A binder for this site on a bacterial STAS/SEC14 domain-containing protein has a mixed surface to satisfy. Greasy methionine, isoleucine and aromatic side chains lie on helices alongside charged groups, and a neighboring loop offers backbone for hydrogen bonding. Covering the greasy parts displaces water, but any polar group buried along the way needs a new partner.

The target sequence: MAVTVIEGVDGKAIEVRMNGTLTHEDYQHFVPVIEKRIEQSGKIRLLVILDDFDGWTAGAMWDDIKFDVKHFSDIERLAIVGETKWESAMATFCRPFTTAAIKYFDHAELKAAEEWISEESD

The starting binder, a 126-residue nanobody: QVQLQESGGGLVQAGGSLTLSCAVSGLIDSIIFLGWFRQAPGKEREFVAAIATLGGRTYYTDSVKGRFTISRDNAKNTVFLQMNSLKPEDTAVYYCAALDEDNGDTDLPGGDWDYWGQGTQVTVSS

All structures and binding outcomes here came from computer prediction, and none was measured. Residues are numbered sequentially along each chain, without an antibody numbering scheme. In each round, a script made swaps in the running best, beginning with the starting nanobody.

## Round 1: Positions 57 and 104

The opening swaps were Arg57→Ser/Gly104→Pro. The binder's Arg57, in CDR2, formed salt bridges with target Asp64 and Asp68, lay against Ile65 and Phe93, and hydrogen-bonded to the Phe93 backbone. Gly104, in CDR3, used its backbone to bond with target Thr57, Ala58 and Gly59.

The modelled interface deteriorated, and the starting design stayed. The variant could not be placed reliably on the target. Serine has neither arginine's charge nor its reach, and proline restricts the backbone, so either could have contributed.

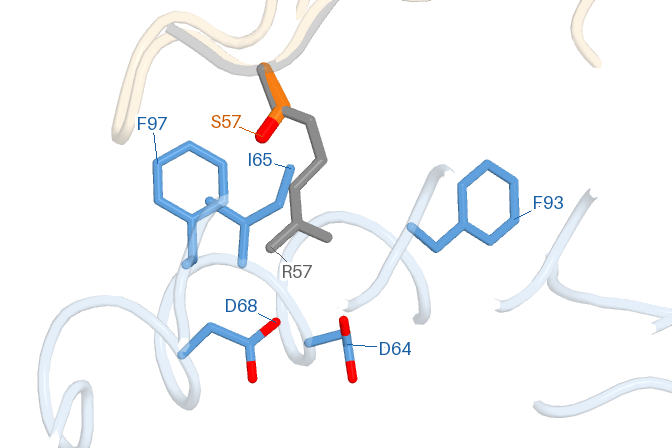
Arg57→Ser near target Asp64, Ile65, Asp68 and Phe93, with the variant laid onto the earlier pose, the old side chain in gray, the new in orange and target residues in blue. Dashes in these pictures mark polar contacts in a single prediction; only those that persist from model to model count as bonds in the text.

## Round 2: Positions 32 and 59

Next came Ile32→Arg/Tyr59→Phe. The binder's Ile32, in CDR1, rested on target Trp62, while Tyr59, in CDR2, leaned on target Phe93.

Predicted affinity rose, and this pair entered the running best. Arg32 kept the Trp62 contact, Phe59 touched Met61 as well as Phe93, and the binder's Phe33 now reached Trp62. Arginine can lay its flat, charged tip over a tryptophan ring, and losing a hydroxyl may suit a greasy patch, but this round could not divide the credit.

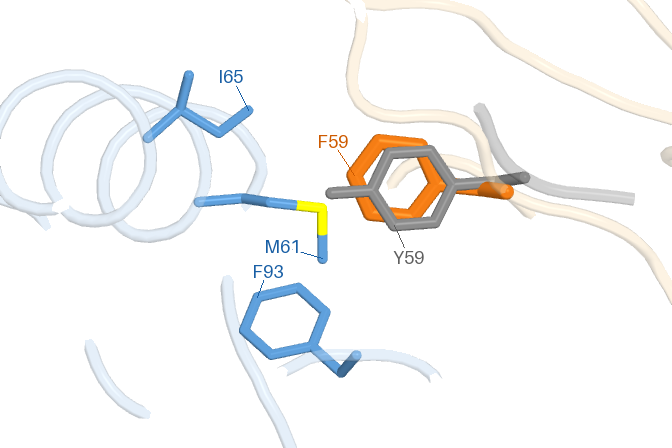
Tyr59→Phe beside target Met61, Ile65 and Phe93.

## Round 3: Position 107

Asp107→Ile changed a CDR3 residue that only grazed target Trp56 and Ala58.

The modelled interface improved, and the swap was kept. Ile107 settled against target Thr21. The binder's Leu108 gained a backbone hydrogen bond with target Trp56 and contact with Ala58, while Arg57 reached Met61. Removing a charge with no evident partner may have let the loop sit closer.

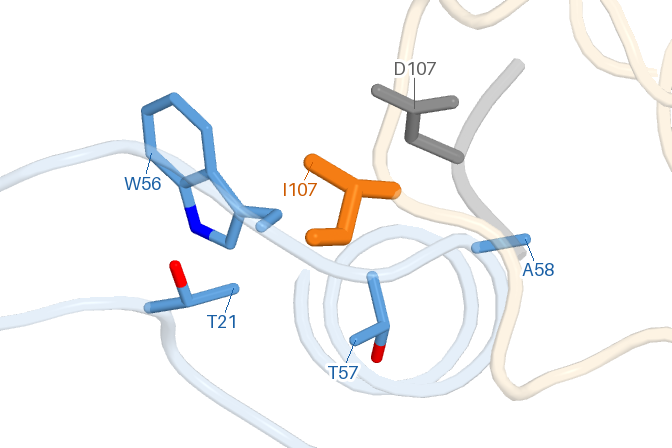
Asp107→Ile near target Thr21, Trp56, Thr57 and Ala58.

## Round 4: Positions 54 and 59

Both swaps in Leu54→Ala/Phe59→Pro fell in CDR2. The binder's Leu54 spanned target Trp62, Ile65 and Lys66, and Phe59 covered Met61 and Phe93.

Predicted affinity fell sharply, so neither was kept. No dependable binding arrangement emerged. Both swaps removed nonpolar surface, and proline may also have distorted the local backbone, though their separate costs remain unknown.

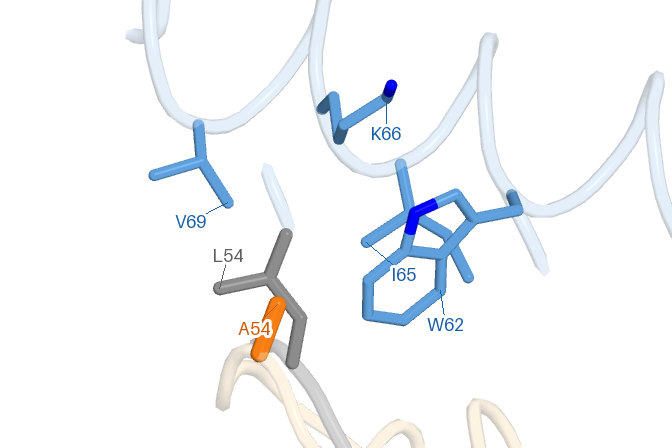
Leu54→Ala with target Trp62, Ile65, Lys66 and Val69.

## Round 5: Positions 105 and 106

Asp105→Ser/Thr106→Glu altered neighbors in CDR3. The binder's Asp105 brushed target Thr57, and Thr106 shared a backbone hydrogen bond with target Ala58.

The modelled interface deteriorated badly, and the pair was dropped. The prediction gave no trustworthy placement. Glutamate could in principle make the same backbone bond, so its charge and length, or a loop shape that depended on the old side chains, may have been the trouble.

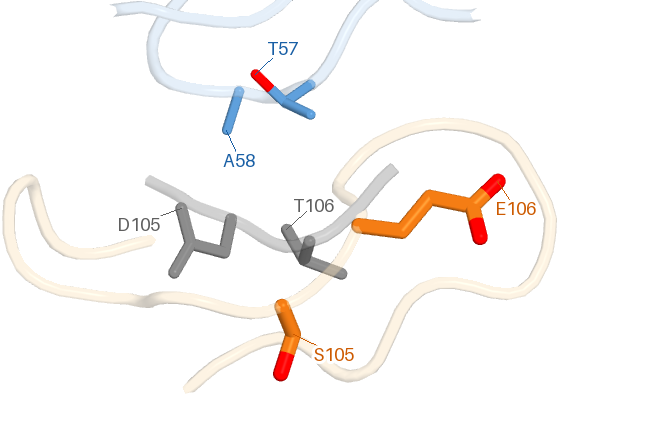
Asp105→Ser/Thr106→Glu near target Thr57 and Ala58, with the variant laid onto the earlier pose.

## Round 6: Position 32

Arg32→Ile restored the binder's original residue where arginine lay against target Trp62.

Predicted affinity fell steeply, and arginine stayed. Isoleucine still touched Trp62, but the binder's Phe33 lost that ring and Arg57 lost target Met61. This lone swap showed that Arg32 mattered in the model, perhaps through a cation–π attraction that also helped seat its neighbors.

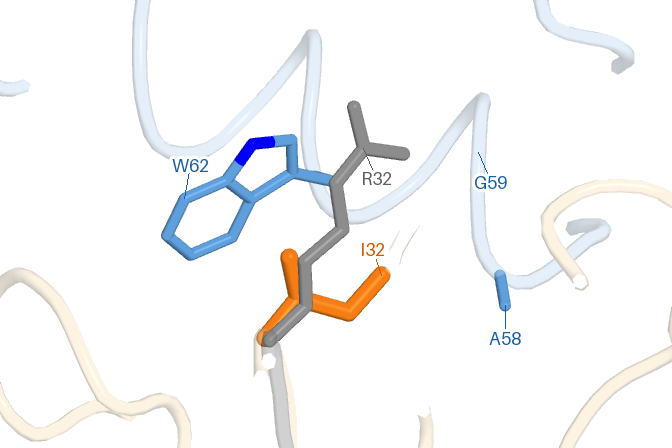
Arg32→Ile beside target Ala58, Gly59 and Trp62.

## Round 7: Positions 56 and 108

Gly56→Trp/Leu108→Phe introduced aromatic rings into CDR2 and CDR3. The binder's Gly56 skimmed target Phe97. Leu108 sat against target Ala58 and Met61 and bonded, backbone to backbone, with target Trp56.

The modelled interface improved, making this the running best. Phe108 preserved leucine's contacts, the binder's new Trp56 found no consistent partner, and Ile107 eased away from target Thr21. A broader ring at 108 might cover Met61 more fully, but the contacts did not explain the gain, and neither swap was tested alone.

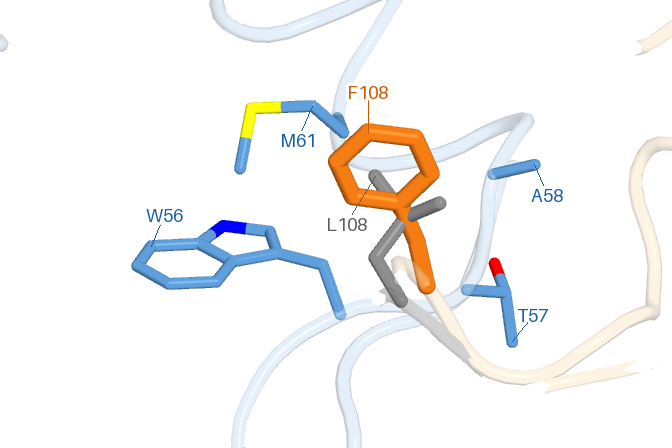
Leu108→Phe with target Trp56, Thr57, Ala58 and Met61.

## Round 8: Position 32

Arg32→Val put a small, branched side chain in place of the binder's arginine on target Trp62.

Predicted affinity fell, and the swap was discarded. Valine maintained contact with Trp62, while the binder's Leu54 traded target Ile65 for Val69. As with isoleucine, merely touching the ring seemed a poor substitute for arginine's reach and charge.

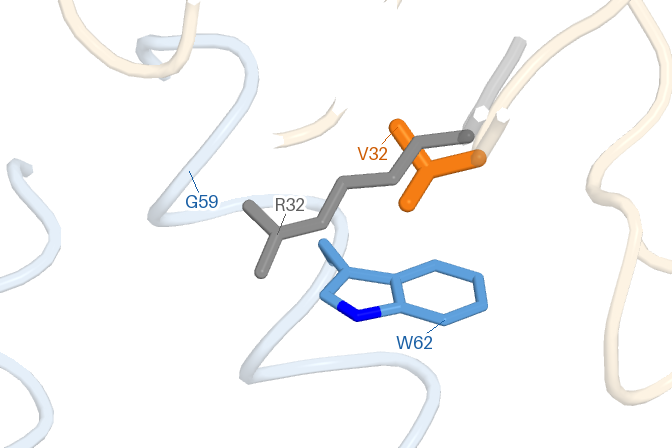
Arg32→Val near target Gly59 and Trp62.

## Round 9: Position 55

Gly55→Phe added bulk to CDR2 where the binder's glycine made only glancing contact with target Val69.

The modelled interface deteriorated, so glycine remained. Phe55 did nestle against Val69, but neighboring Leu54 lost target Ile65 and Lys66. The new contact apparently came at the expense of more useful ones, possibly because the turn needed glycine's flexibility.

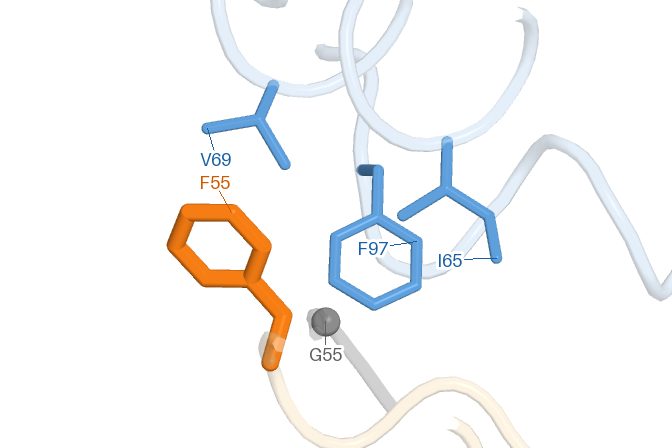
Gly55→Phe with target Ile65, Val69 and Phe97.

## Round 10: Positions 32 and 104

Arg32→Ile/Gly104→Pro changed the binder's contact with target Trp62 and the CDR3 residue whose backbone bonded to target Thr57, Ala58 and Gly59.

Predicted affinity fell, and the running best held. Ile32 touched Trp62, Pro104 retained glycine's hydrogen-bond partners, and Leu54 picked up target Val69. Losing Arg32 could have accounted for the decline. Since proline was accommodated here, the lost Arg57 became the likelier culprit in round 1, although the surrounding sequence differed.

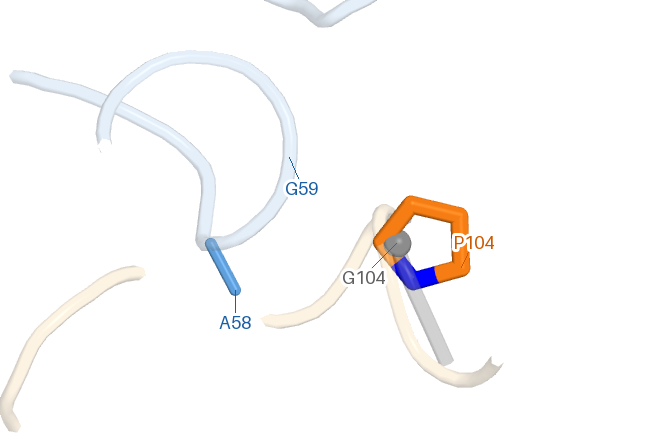
Gly104→Pro beside target Ala58 and Gly59.

## Round 11: Position 33

Phe33→His replaced a CDR1 ring that sat among target Met61, Trp62 and Ile65.

The modelled interface deteriorated, and phenylalanine was retained. Histidine only brushed those residues, and the binder's Leu99 lost its contact with target Ala58. A smaller, more polar ring was probably a poor match for this hydrophobic patch.

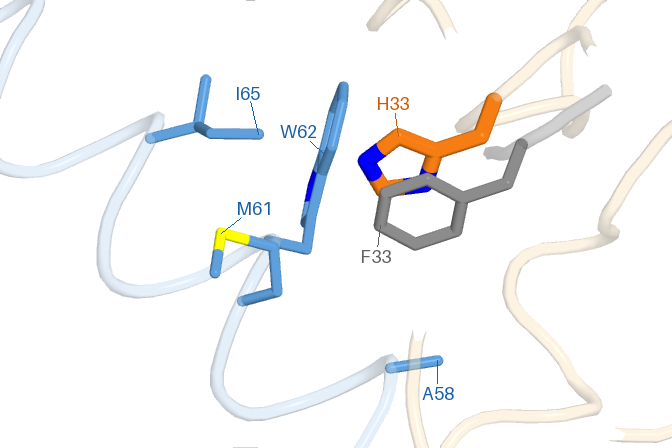
Phe33→His among target Ala58, Met61, Trp62 and Ile65.

## Round 12: Position 33

Phe33→Leu put an aliphatic side chain where the binder's ring met target Met61, Trp62 and Ile65.

Predicted affinity fell a long way, and Phe33 stayed. Leucine managed just a light touch on Ile65. The binder's Ala52 and Phe59 gained contact with Ile65, but Leu54 lost it and Phe108 lost target Ala58. Together with histidine, this suggested that the spot needed a large, flat, nonpolar face, and that greasiness alone was insufficient.

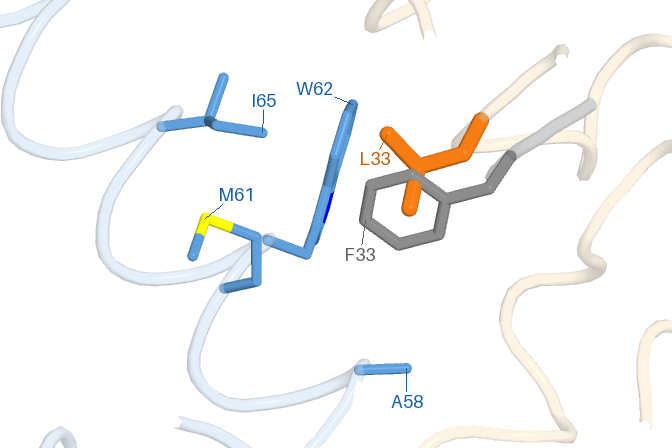
Phe33→Leu among target Ala58, Met61, Trp62 and Ile65.

## Round 13: Positions 32 and 107

In Arg32→Ile/Ile107→Thr, the binder's outgoing arginine lay on target Trp62, while Ile107 by now only skirted target Thr21, Trp56 and Thr57.

The modelled interface deteriorated, and both swaps were set aside. Ile32 stayed on Trp62, Thr107 grazed target Trp56 and Thr57, and Leu54 gained Val69. With Arg32 also gone, the result said little about threonine at 107.

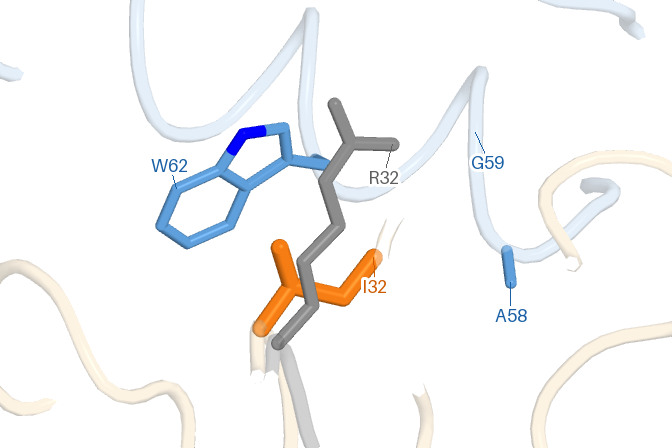
Arg32→Ile, from the paired swap, near target Ala58, Gly59 and Trp62.

## Round 14: Position 32

Arg32→Ile was tried alone, this time in the binder carrying Trp56 and Phe108, again replacing arginine against target Trp62.

Predicted affinity fell, though less steeply than in round 6, and arginine remained. Ile32 touched target Ala58 and Trp62, and the binder's Lys65 hydrogen-bonded to target Ser88, but Leu54 lost target Ile65. The added contacts evidently did not make up for arginine. This swap by itself might therefore explain rounds 10 and 13.

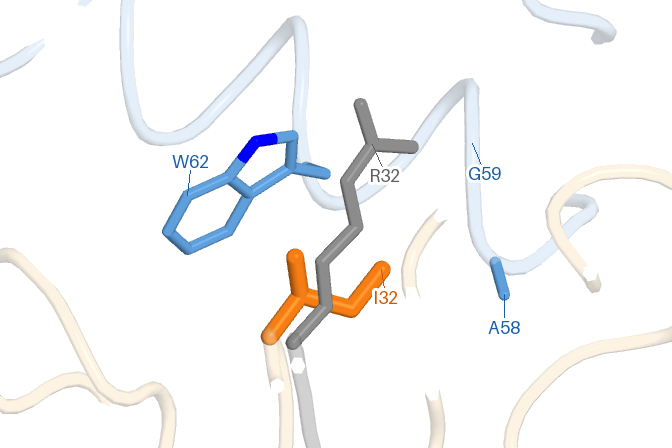
Arg32→Ile alone, with target Ala58, Gly59 and Trp62.

## Round 15: Positions 54 and 108

Leu54→Tyr/Phe108→Thr reached both sides of the interface. The binder's Leu54 lay across target Trp62, Ile65 and Lys66, while Phe108 covered target Ala58 and Met61 and bonded to the backbone of target Trp56.

The modelled interface deteriorated severely, and the pair was rejected. The variant had no convincing position on the target. Tyrosine may have crowded the helix, and threonine may have left Met61 uncovered, but the effects could not be separated.

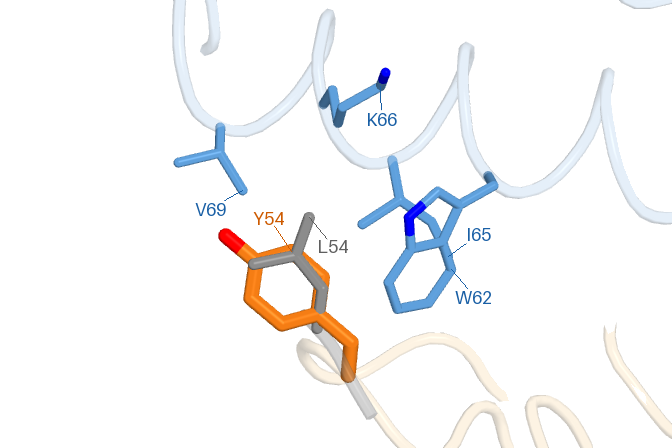
Leu54→Tyr beside target Trp62, Ile65, Lys66 and Val69.

## What the target wants

The best design came from round 7 and carried Ile32→Arg/Gly56→Trp/Tyr59→Phe/Asp107→Ile/Leu108→Phe. Its predicted affinity was far above the starting nanobody's, and its interface was modelled with confidence.

Its sequence: QVQLQESGGGLVQAGGSLTLSCAVSGLIDSIRFLGWFRQAPGKEREFVAAIATLGWRTFYTDSVKGRFTISRDNAKNTVFLQMNSLKPEDTAVYYCAALDEDNGDTIFPGGDWDYWGQGTQVTVSS

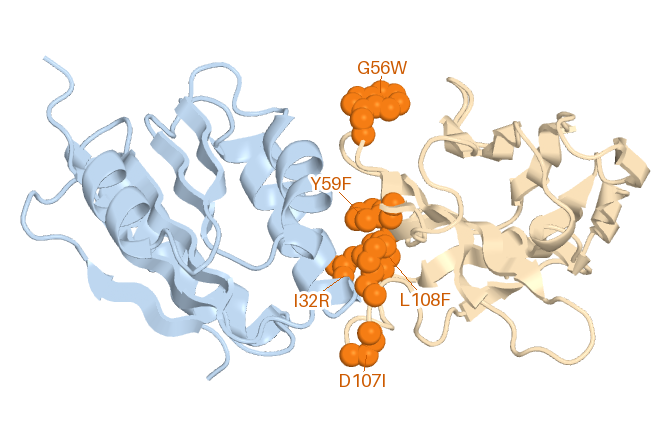
The final complex, with the target in pale blue, the binder in pale orange and side chains that differ from the start as orange spheres.

The predictions favored a hydrophobic cover over target Met61, Trp62, Ile65 and Phe93, with arginines at specific points. The firmest evidence was for binder Arg32 against Trp62, where branched aliphatic residues fared worse, and Phe33, where neither histidine nor leucine sufficed. Leu54, Phe59 and Phe108 completed the cover, and Arg57 paired with target Asp64 and Asp68, though these positions were only changed in combination.

In CDR3, the preferred designs kept backbone hydrogen bonds from binder positions 104, 106 and 108 to the target stretch from Trp56 to Gly59, with Leu99 resting on Ala58 and isoleucine in place of aspartate at 107. The predictions argued against bulk at binder position 55, against shrinking the hydrophobic cover and, more tentatively, against disturbing Asp105 and Thr106. A new contact was no guarantee of a predicted gain, especially when it came with Leu54 slipping off target Ile65.